Shaping a nanobody against an Immunity protein 30 domain

A tryptophan, set in a helix next to an aspartate and close to two isoleucines, is the landmark of our binding site. The target is an Immunity protein 30 domain-containing protein from Bacillota, and the binder is a nanobody. All structures and binding effects here are computed estimates that would need confirming by experiment.

The target sequence: MNIKDEIKKLQQNRLLKNEDEVINFEETIGNLLSLKDAKLIKDLCSGFDDSTNNHEVMFGLIHAIEEFEGEEGLLEMAKAIPDMLPHATDWAIILHYRILNDEPSRKLYAQVLNKVNLKAKSTIVMLLKKIKAEDPTRFETFVDQVLSSTK

The starting nanobody: EVQLLESGGGEVQPGGSLRLSCAASGFTLRYAAMSWYRQAPGKQREWVSTIAFLGYTKYAESVKGRFTISRDNAKNTLYLQMSSLRAEDTAVYYCATAIGNEPFRSEDEVDYWGQGTLVTVKP

Computed backbone of the complex, before any changes:
């Protein structure tokens, strides 16, 4: 398996315009997951695109990334966030909703934000503040929990 | 406070139409999956339809082709257009939401419920 070719195939099919693109996209996710390498999370994140209606397949990609449990999985996902904007901003927000909805992930994510570079940290802080501002009743406390533990 | 408030229920003749609304407050619909459920007298609540963010929809077989789910994110409102109504569609209809999750058909995944609106299809 050529990893670079699989990543290109993922990116080329991410609009999920027809059944062949869906089949190719899902096969590539499976092939990349089989390597069990959390460093490939950044490449998996390159599969997101706001321009597709096939949300079930995009949630399949979310679940693939979430198979990498714990701080390592969240850290590698956080490193990928700047490269998802602006073409996958909606999916970056959904990834963060899922982190905010899960108390163990909120605790780990504060630690993760202290370990990523300044570009990733500032990007994620901006997204979290946007989420808080748009939905304070649901998310203000959760966003504050993550940000209060971040330097 | 998060609230879901259904309206638009009422009495209708067989073959008639109704449009249900669910006004949401205290959260943004844009990233929510929204569903309609219904409960007939003496029966368990059952899933009717779901709309995910960005417009993906699913329907129970019993309503497919007759009901259309939609939403207006600017108004924070979910709709159910019901057509070709039958006596078996008589029920209290509930709006439900799950935030940040994929489309759902299980009550276990619901974050918030509305209070319901009664639809009666006359015999």
């Amino acid at each position: 398996m050529n990893i670079k070719d699989e990543i290109k195939k993922l990116q080329q099919n991410r609009l999920l315009k027809n059944e062949d693109e869906v089949i190719n996209f899902e096969e590539t996710i499976g092939n990349l997951l089989s390597l069990k390498d959390a460093k490939l999370i950044k490449d998996l994140c390159s599969g997101f695109d706001d321009s597709t209606n096939n949300h079930e397949v995009m949630f399949g990609l979310i679940h693939a990334i979430e198979e990498f449990e714990g701080e390592e999985g969240l850290l590698e996902m956080a490193k990928a966030i700047p490269d998802m904007l602006p073409h996958a901003t909606d999916w970056a927000i959904i990834l963060h909703y899922r982190i905010l909805n899960d108390e163990p992930s909120r605790k780990l994510y504060a630690q993760v934000l202290n370990k990523v570079n300044l570009k990733a940290k500032s990007t994620i802080v901006m997204l979290l503040k946007k989420i808080k501002a748009e939905d304070p009743t649901r998310f203000e406390t959760f966003v504050d929990q993550v940000l209060s533990s971040t330097k | 406070e998060v609230q879901l408030l259904e309206s638009g229920g009422g009495e209708v003749q067989p073959g008639g139409s109704l449009r249900l609304s669910c006004a949401a407050s205290g959260f943004t619909l844009r990233y929510a999956a929204m569903s309609w459920y219904r409960q007939a007298p003496g029966k368990q609540r059952e899933w009717v339809s779901t709309i995910a963010f960005l417009g993906y929809t699913k329907y129970a077989e019993s309503v497919k082709g007759r009901f259309t789910i939609s939403r207006d994110n600017a108004k924070n409102t979910l709709y159910l257009q019901m057509s070709s109504l039958r006596a078996e569609d008589t029920a209290v209809y509930y709006c439900a939401t799950a935030i940040g999750n994929e489309p759902f058909r299980s009550e276990d995944e619901v974050d918030y419920w509305g209070q319901g609106t009664l639809v009666t299809v006359k015999p």

Numbering runs sequentially along each chain, with no antibody scheme. We compare each mutant with the current lead, initially the starting design.

We begin with Y31V in CDR1. The binder's Tyr31 hydrogen-bonds to target Asp90 and lies against Asp90, Ile93, Ile94 and Tyr97. Think of Y31V as a predicted downgrade to binding. No reliable pose emerges, but valine is probably too short to cover this helical patch, and it has no hydroxyl to offer the aspartate.

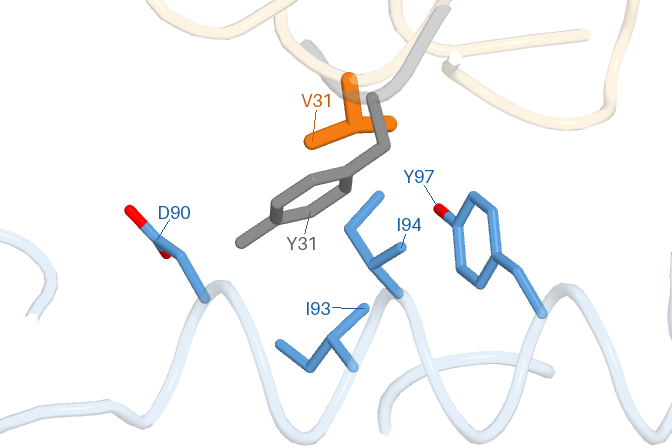
Y31V laid onto the lead's pose, with the old side chain gray, the new one orange, and target Asp90, Ile93, Ile94 and Tyr97 blue. Each close-up shows one of several predicted models, with close polar atoms joined by dashes; some don't hold up in repeat predictions, and the text doesn't count them.

G100V alters a CDR3 glycine whose backbone hydrogen-bonds to target Arg98. With this change, predicted affinity decreases, and the binder cannot be placed with confidence. A branched side chain may crowd the target or restrict the backbone shape that the bond requires.

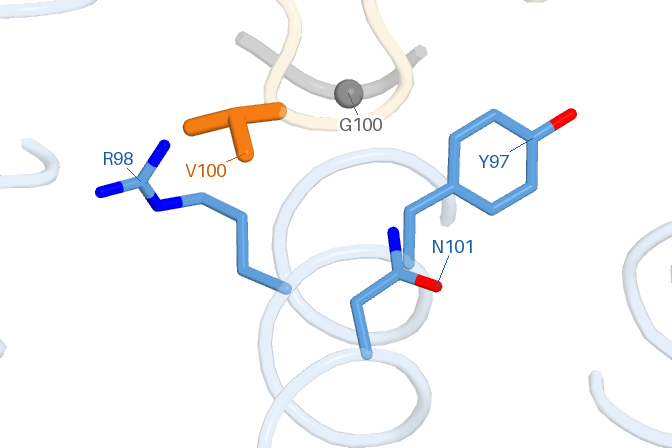
G100V with target Tyr97, Arg98 and Asn101.

In the same loop, E102P replaces a glutamate that rests on target Phe59 and hydrogen-bonds to His63. As for this mutant, it ends up binding worse in the prediction. Its pose is uncertain, though proline cannot supply that side-chain bond and may also bend the loop.

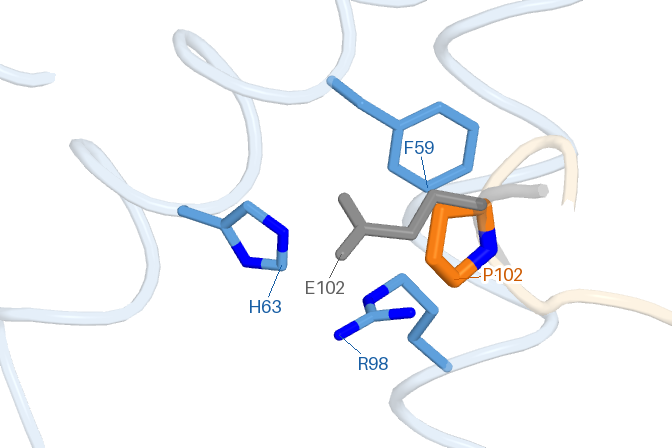
E102P with target Phe59, His63 and Arg98.

D111Y exchanges a CDR3 aspartate that forms a salt bridge with target Arg138. The expected effect on affinity is detrimental. There is no dependable pose to inspect, but losing a negative charge beside the arginine is a plausible cause.

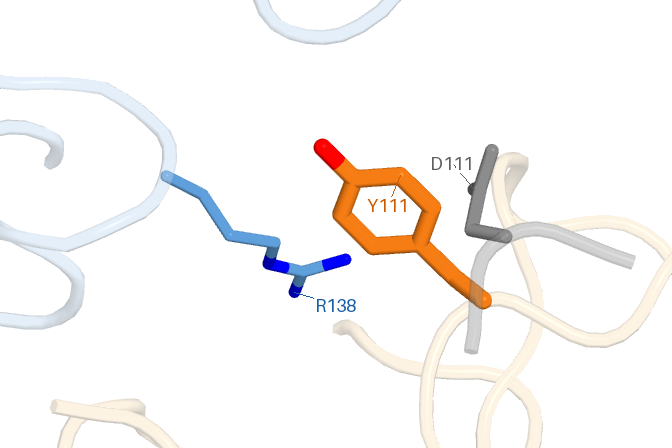
D111Y with target Arg138.

F27Y+L54K+G100F+E102I spans all three binding loops. In the lead, Phe27 grazes target Asp135, Leu54 leans on target His55, Gly100 bonds to target Arg98, and Glu102 meets target Phe59 and His63. The computed outcome for engagement of the target is a loss. No convincing complex forms. Positions 100 and 102 are suspects, given their single mutants, but we cannot separate the four changes.

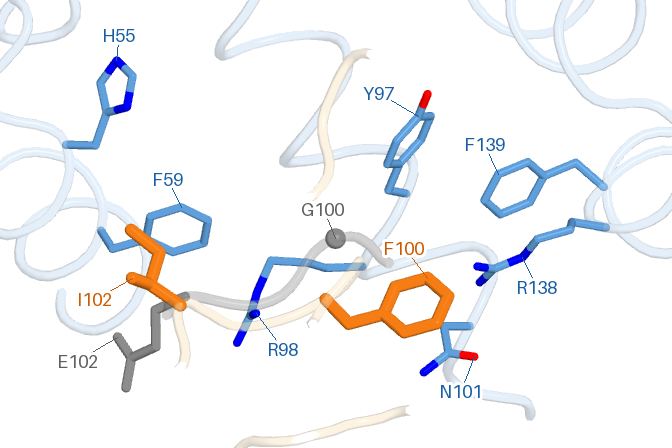
G100F and E102I amid target residues including Phe59, Tyr97 and Arg98.

Now take T28N+R30Q+Y31K+Y112F. The binder's Thr28 hydrogen-bonds to target Asp135 and the Glu134 backbone, and its Arg30 forms a salt bridge with target Asp90. Its Tyr31 covers the helical patch, while its Tyr112 hydrogen-bonds to target Arg138. Modeling suggests that this set loosens binding relative to the current lead, which remains the starting design. The new contacts are unresolved, but disturbing so much of CDR1 at once is probably costly.

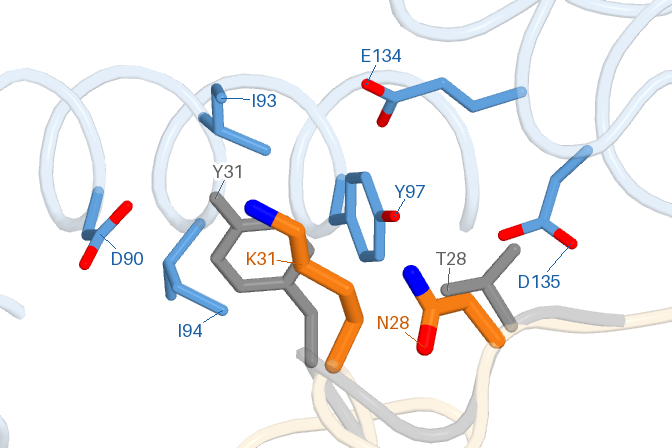
Y31K and T28N laid onto the lead's pose, with target Asp90, Ile93, Ile94, Tyr97, Glu134 and Asp135.

T28Y+G55S+K58H+I99E also replaces the hydrogen-bonding Thr28. In CDR2, Gly55 brushes target His55 and Lys58 pairs with target Glu56. In CDR3, Ile99 sits against target Tyr97, Arg138 and Phe139, with a backbone hydrogen bond to target Asn101. Think of this combination as a large predicted upgrade to binding. It becomes the current lead.

The new Tyr28 lies against target Glu134 and Asp135, keeping the backbone bond to Asp135. Glu99 forms a salt bridge with target Arg138, while the binder's Asp111 loses its own. Ser55 has no lasting contact, and His58 only skims target Glu56. Elsewhere, binder Phe27 gains contact with target Arg138, and binder Leu54 with target Asp50 and Asp90. The added packing and rearranged charge pair may both help, but no single change can claim the gain.

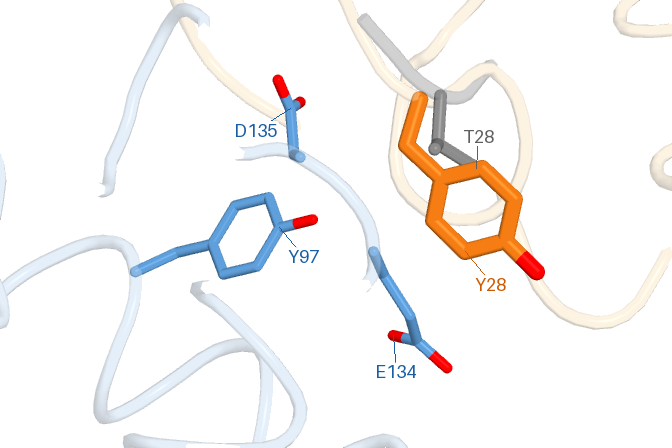
T28Y with target Tyr97, Glu134 and Asp135.

On this lead we consider G26I+Y28R+R30S+F53Y. Gly26 lightly touches target Asp135, Thr137 and Arg138, Tyr28 meets target Glu134 and Asp135, and Arg30 pairs with target Asp90. Phe53, in CDR2, nestles among target His55, Phe59, Asp90, Ile94 and the landmark Trp91, its backbone bonded to His55. With these changes, affinity is expected to fall sharply. No trustworthy pose results. A lost charge pair or a hydroxyl forced into a largely nonpolar pocket could contribute, but this mutant isolates neither.

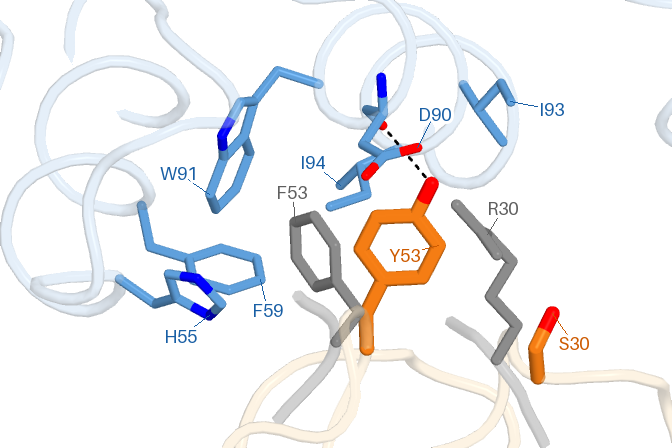
F53Y and R30S with target His55, Phe59, Asp90, Trp91, Ile93 and Ile94.

R30T changes only the arginine that pairs with target Asp90. Here the binder ends up binding far worse in the prediction. Thr30 makes no persistent contact, which suggests that this position needs a long, positive side chain to reach the target's acidic groups.

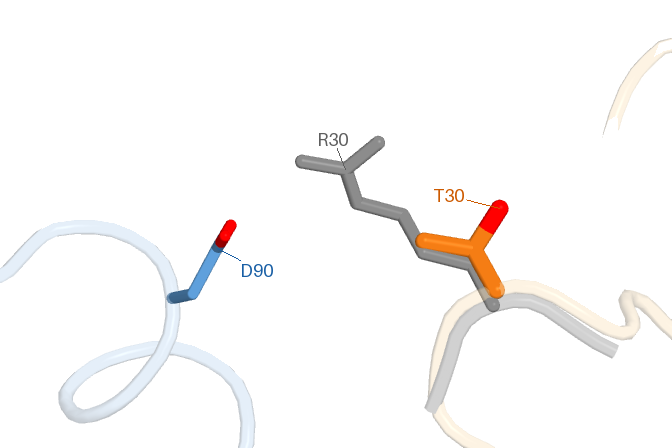
R30T with target Asp90.

Y56G removes a CDR2 ring that, in the current lead, lies along target Asn53, Asn54 and His55. The computed effect on affinity is detrimental. Gly56 keeps only faint contact with Asn53 and His55, so the ring probably supplies useful packing.

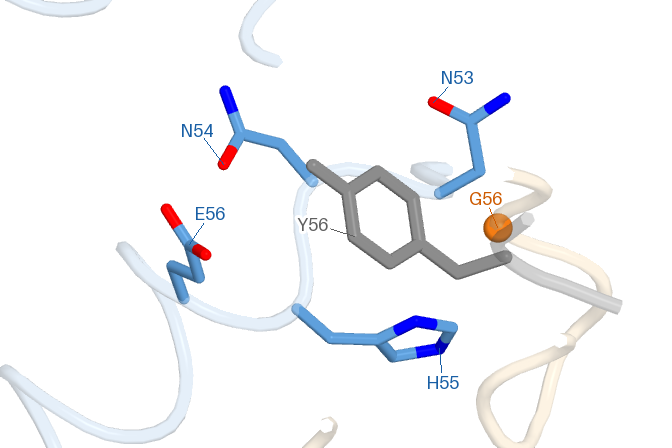
Y56G with target Asn53, Asn54, His55 and Glu56.

E102W returns to the glutamate that touches target Phe59 and bonds to His63. The predicted outcome for engagement is a large loss, with no well-defined pose. Since proline and tryptophan both fare poorly, the position seems to suit a flexible hydrogen-bond acceptor, despite the aromatic ring nearby.

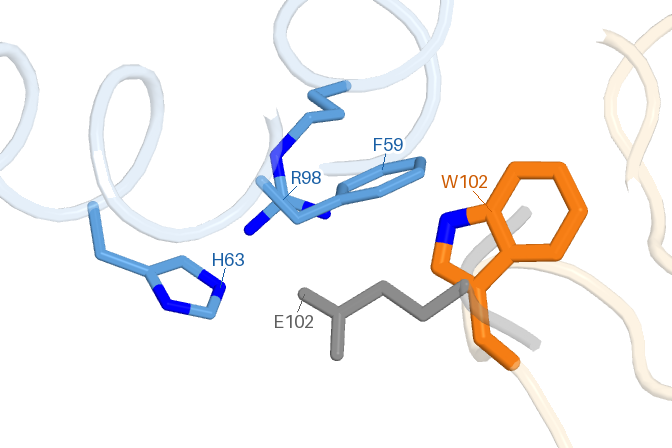
E102W laid onto the lead's pose, with target Phe59, His63 and Arg98.

G26I now appears alone, at the glycine that skirts target Asp135, Thr137 and Arg138. The modeled complex suggests that it greatly loosens binding compared with the current lead. Ile26 finds no stable partner. So little contact is lost that the cause may lie within CDR1, where glycine could permit a turn that isoleucine resists.

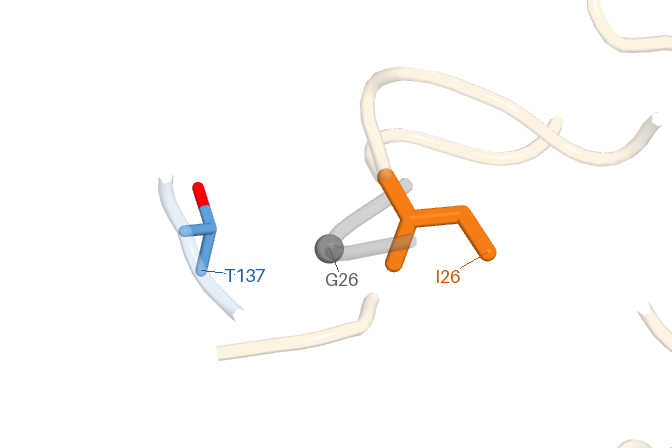
G26I with target Thr137.

L29F enlarges a CDR1 leucine that has no consistent contact with the target. Think of L29F as a large downgrade to predicted binding. Phe29 makes no consistent contact either, and binder Tyr56 even gains packing against target Glu56, so the contacts do not explain the result. Perhaps the ring disturbs the loop from within.

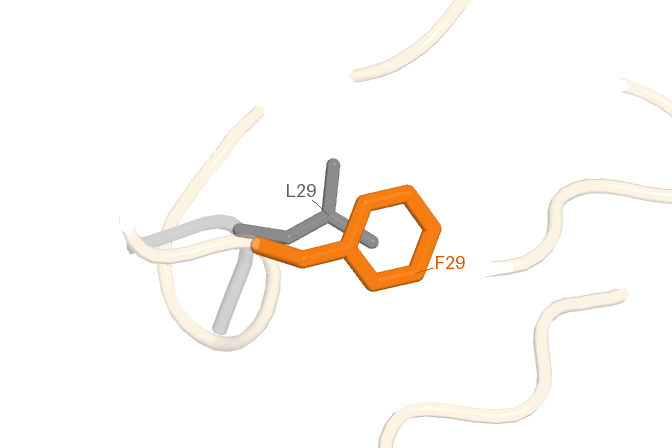
L29F, with no target residue near enough to draw.

L54G removes a CDR2 side chain that touches target Asp50, His55, Asp90 and Trp91. With this change, affinity is predicted to increase, and the mutant becomes the current lead. Gly54 has no regular contact, but binder Tyr56 now packs against target Glu56 and hydrogen-bonds to it. Glycine may let the loop settle more favorably, and a greasy leucine may be a poor neighbor for two aspartates.

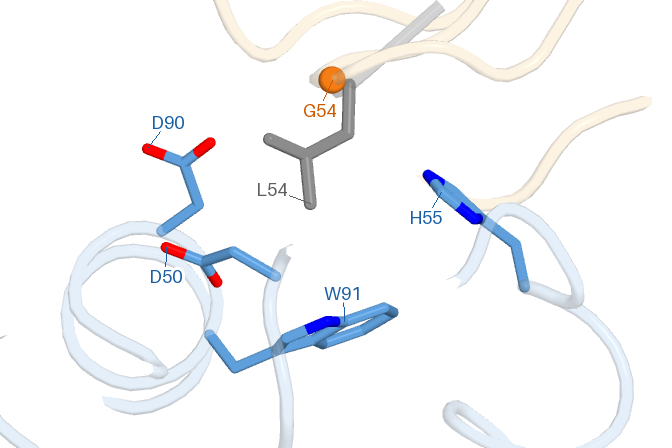
L54G with target Asp50, His55, Asp90 and Trp91.

Y28R, on its own, replaces the ring lying against target Glu134 and Asp135. The binder ends up binding better in the prediction, and we carry the change forward. Arg28 preserves that packing and the backbone bond to Asp135, and adds a salt bridge to Glu134. Binder Arg30 switches from target Asp90 to Glu134, and the bridge from binder Glu99 to target Arg138 shows up again. Positive charge likely suits this acidic patch. Notice that Y28R also belongs to an earlier, unfavorable combination, so a group's result need not apply to each member.

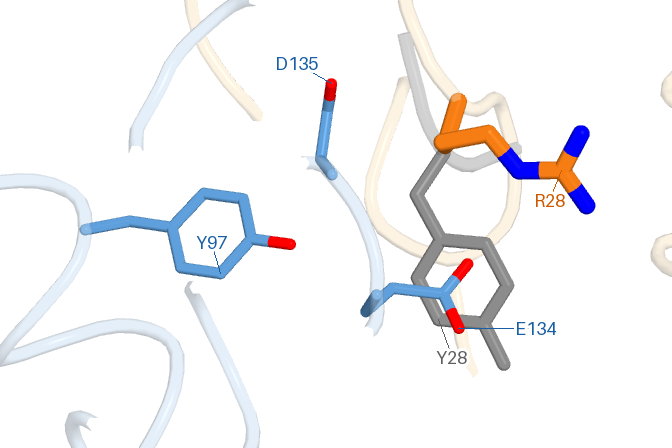
Y28R with target Tyr97, Glu134 and Asp135.

The best design of the series is therefore T28R+L54G+G55S+K58H+I99E relative to the start. It is predicted to bind far better, and its interface is modeled with confidence.

Its sequence: EVQLLESGGGEVQPGGSLRLSCAASGFRLRYAAMSWYRQAPGKQREWVSTIAFGSYTHYAESVKGRFTISRDNAKNTLYLQMSSLRAEDTAVYYCATAEGNEPFRSEDEVDYWGQGTLVTVKP

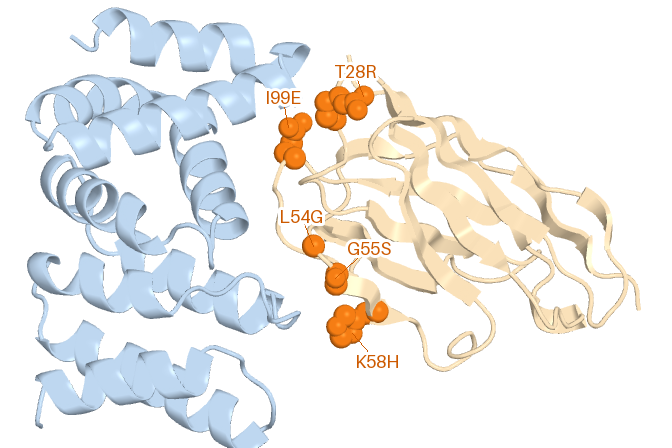
The final complex, with the target pale blue, the binder pale orange, and side chains that differ from the start as orange spheres.

What does this target want from a binder? The predictions favor aromatic side chains on its helical surface: binder Tyr31 over target Asp90, Ile93, Ile94 and Tyr97, and binder Tyr56 by target His55 and Glu56. Binder Phe53 fills the pocket beside target Trp91, although no mutant tests it alone. Around this core they favor complementary polar groups: arginines at 28 and 30 facing target Glu134, an acid within reach of target Arg138, here at 99, and glutamate at 102 for target His63.

The predictions also favor glycine at binder positions 26, 54 and 100, and leucine over phenylalanine at 29. They argue against adding bulk at those positions, trimming the tyrosines at 31 and 56, removing the charge at 30, or trading the glutamate at 102 for a rigid or bulky nonpolar residue.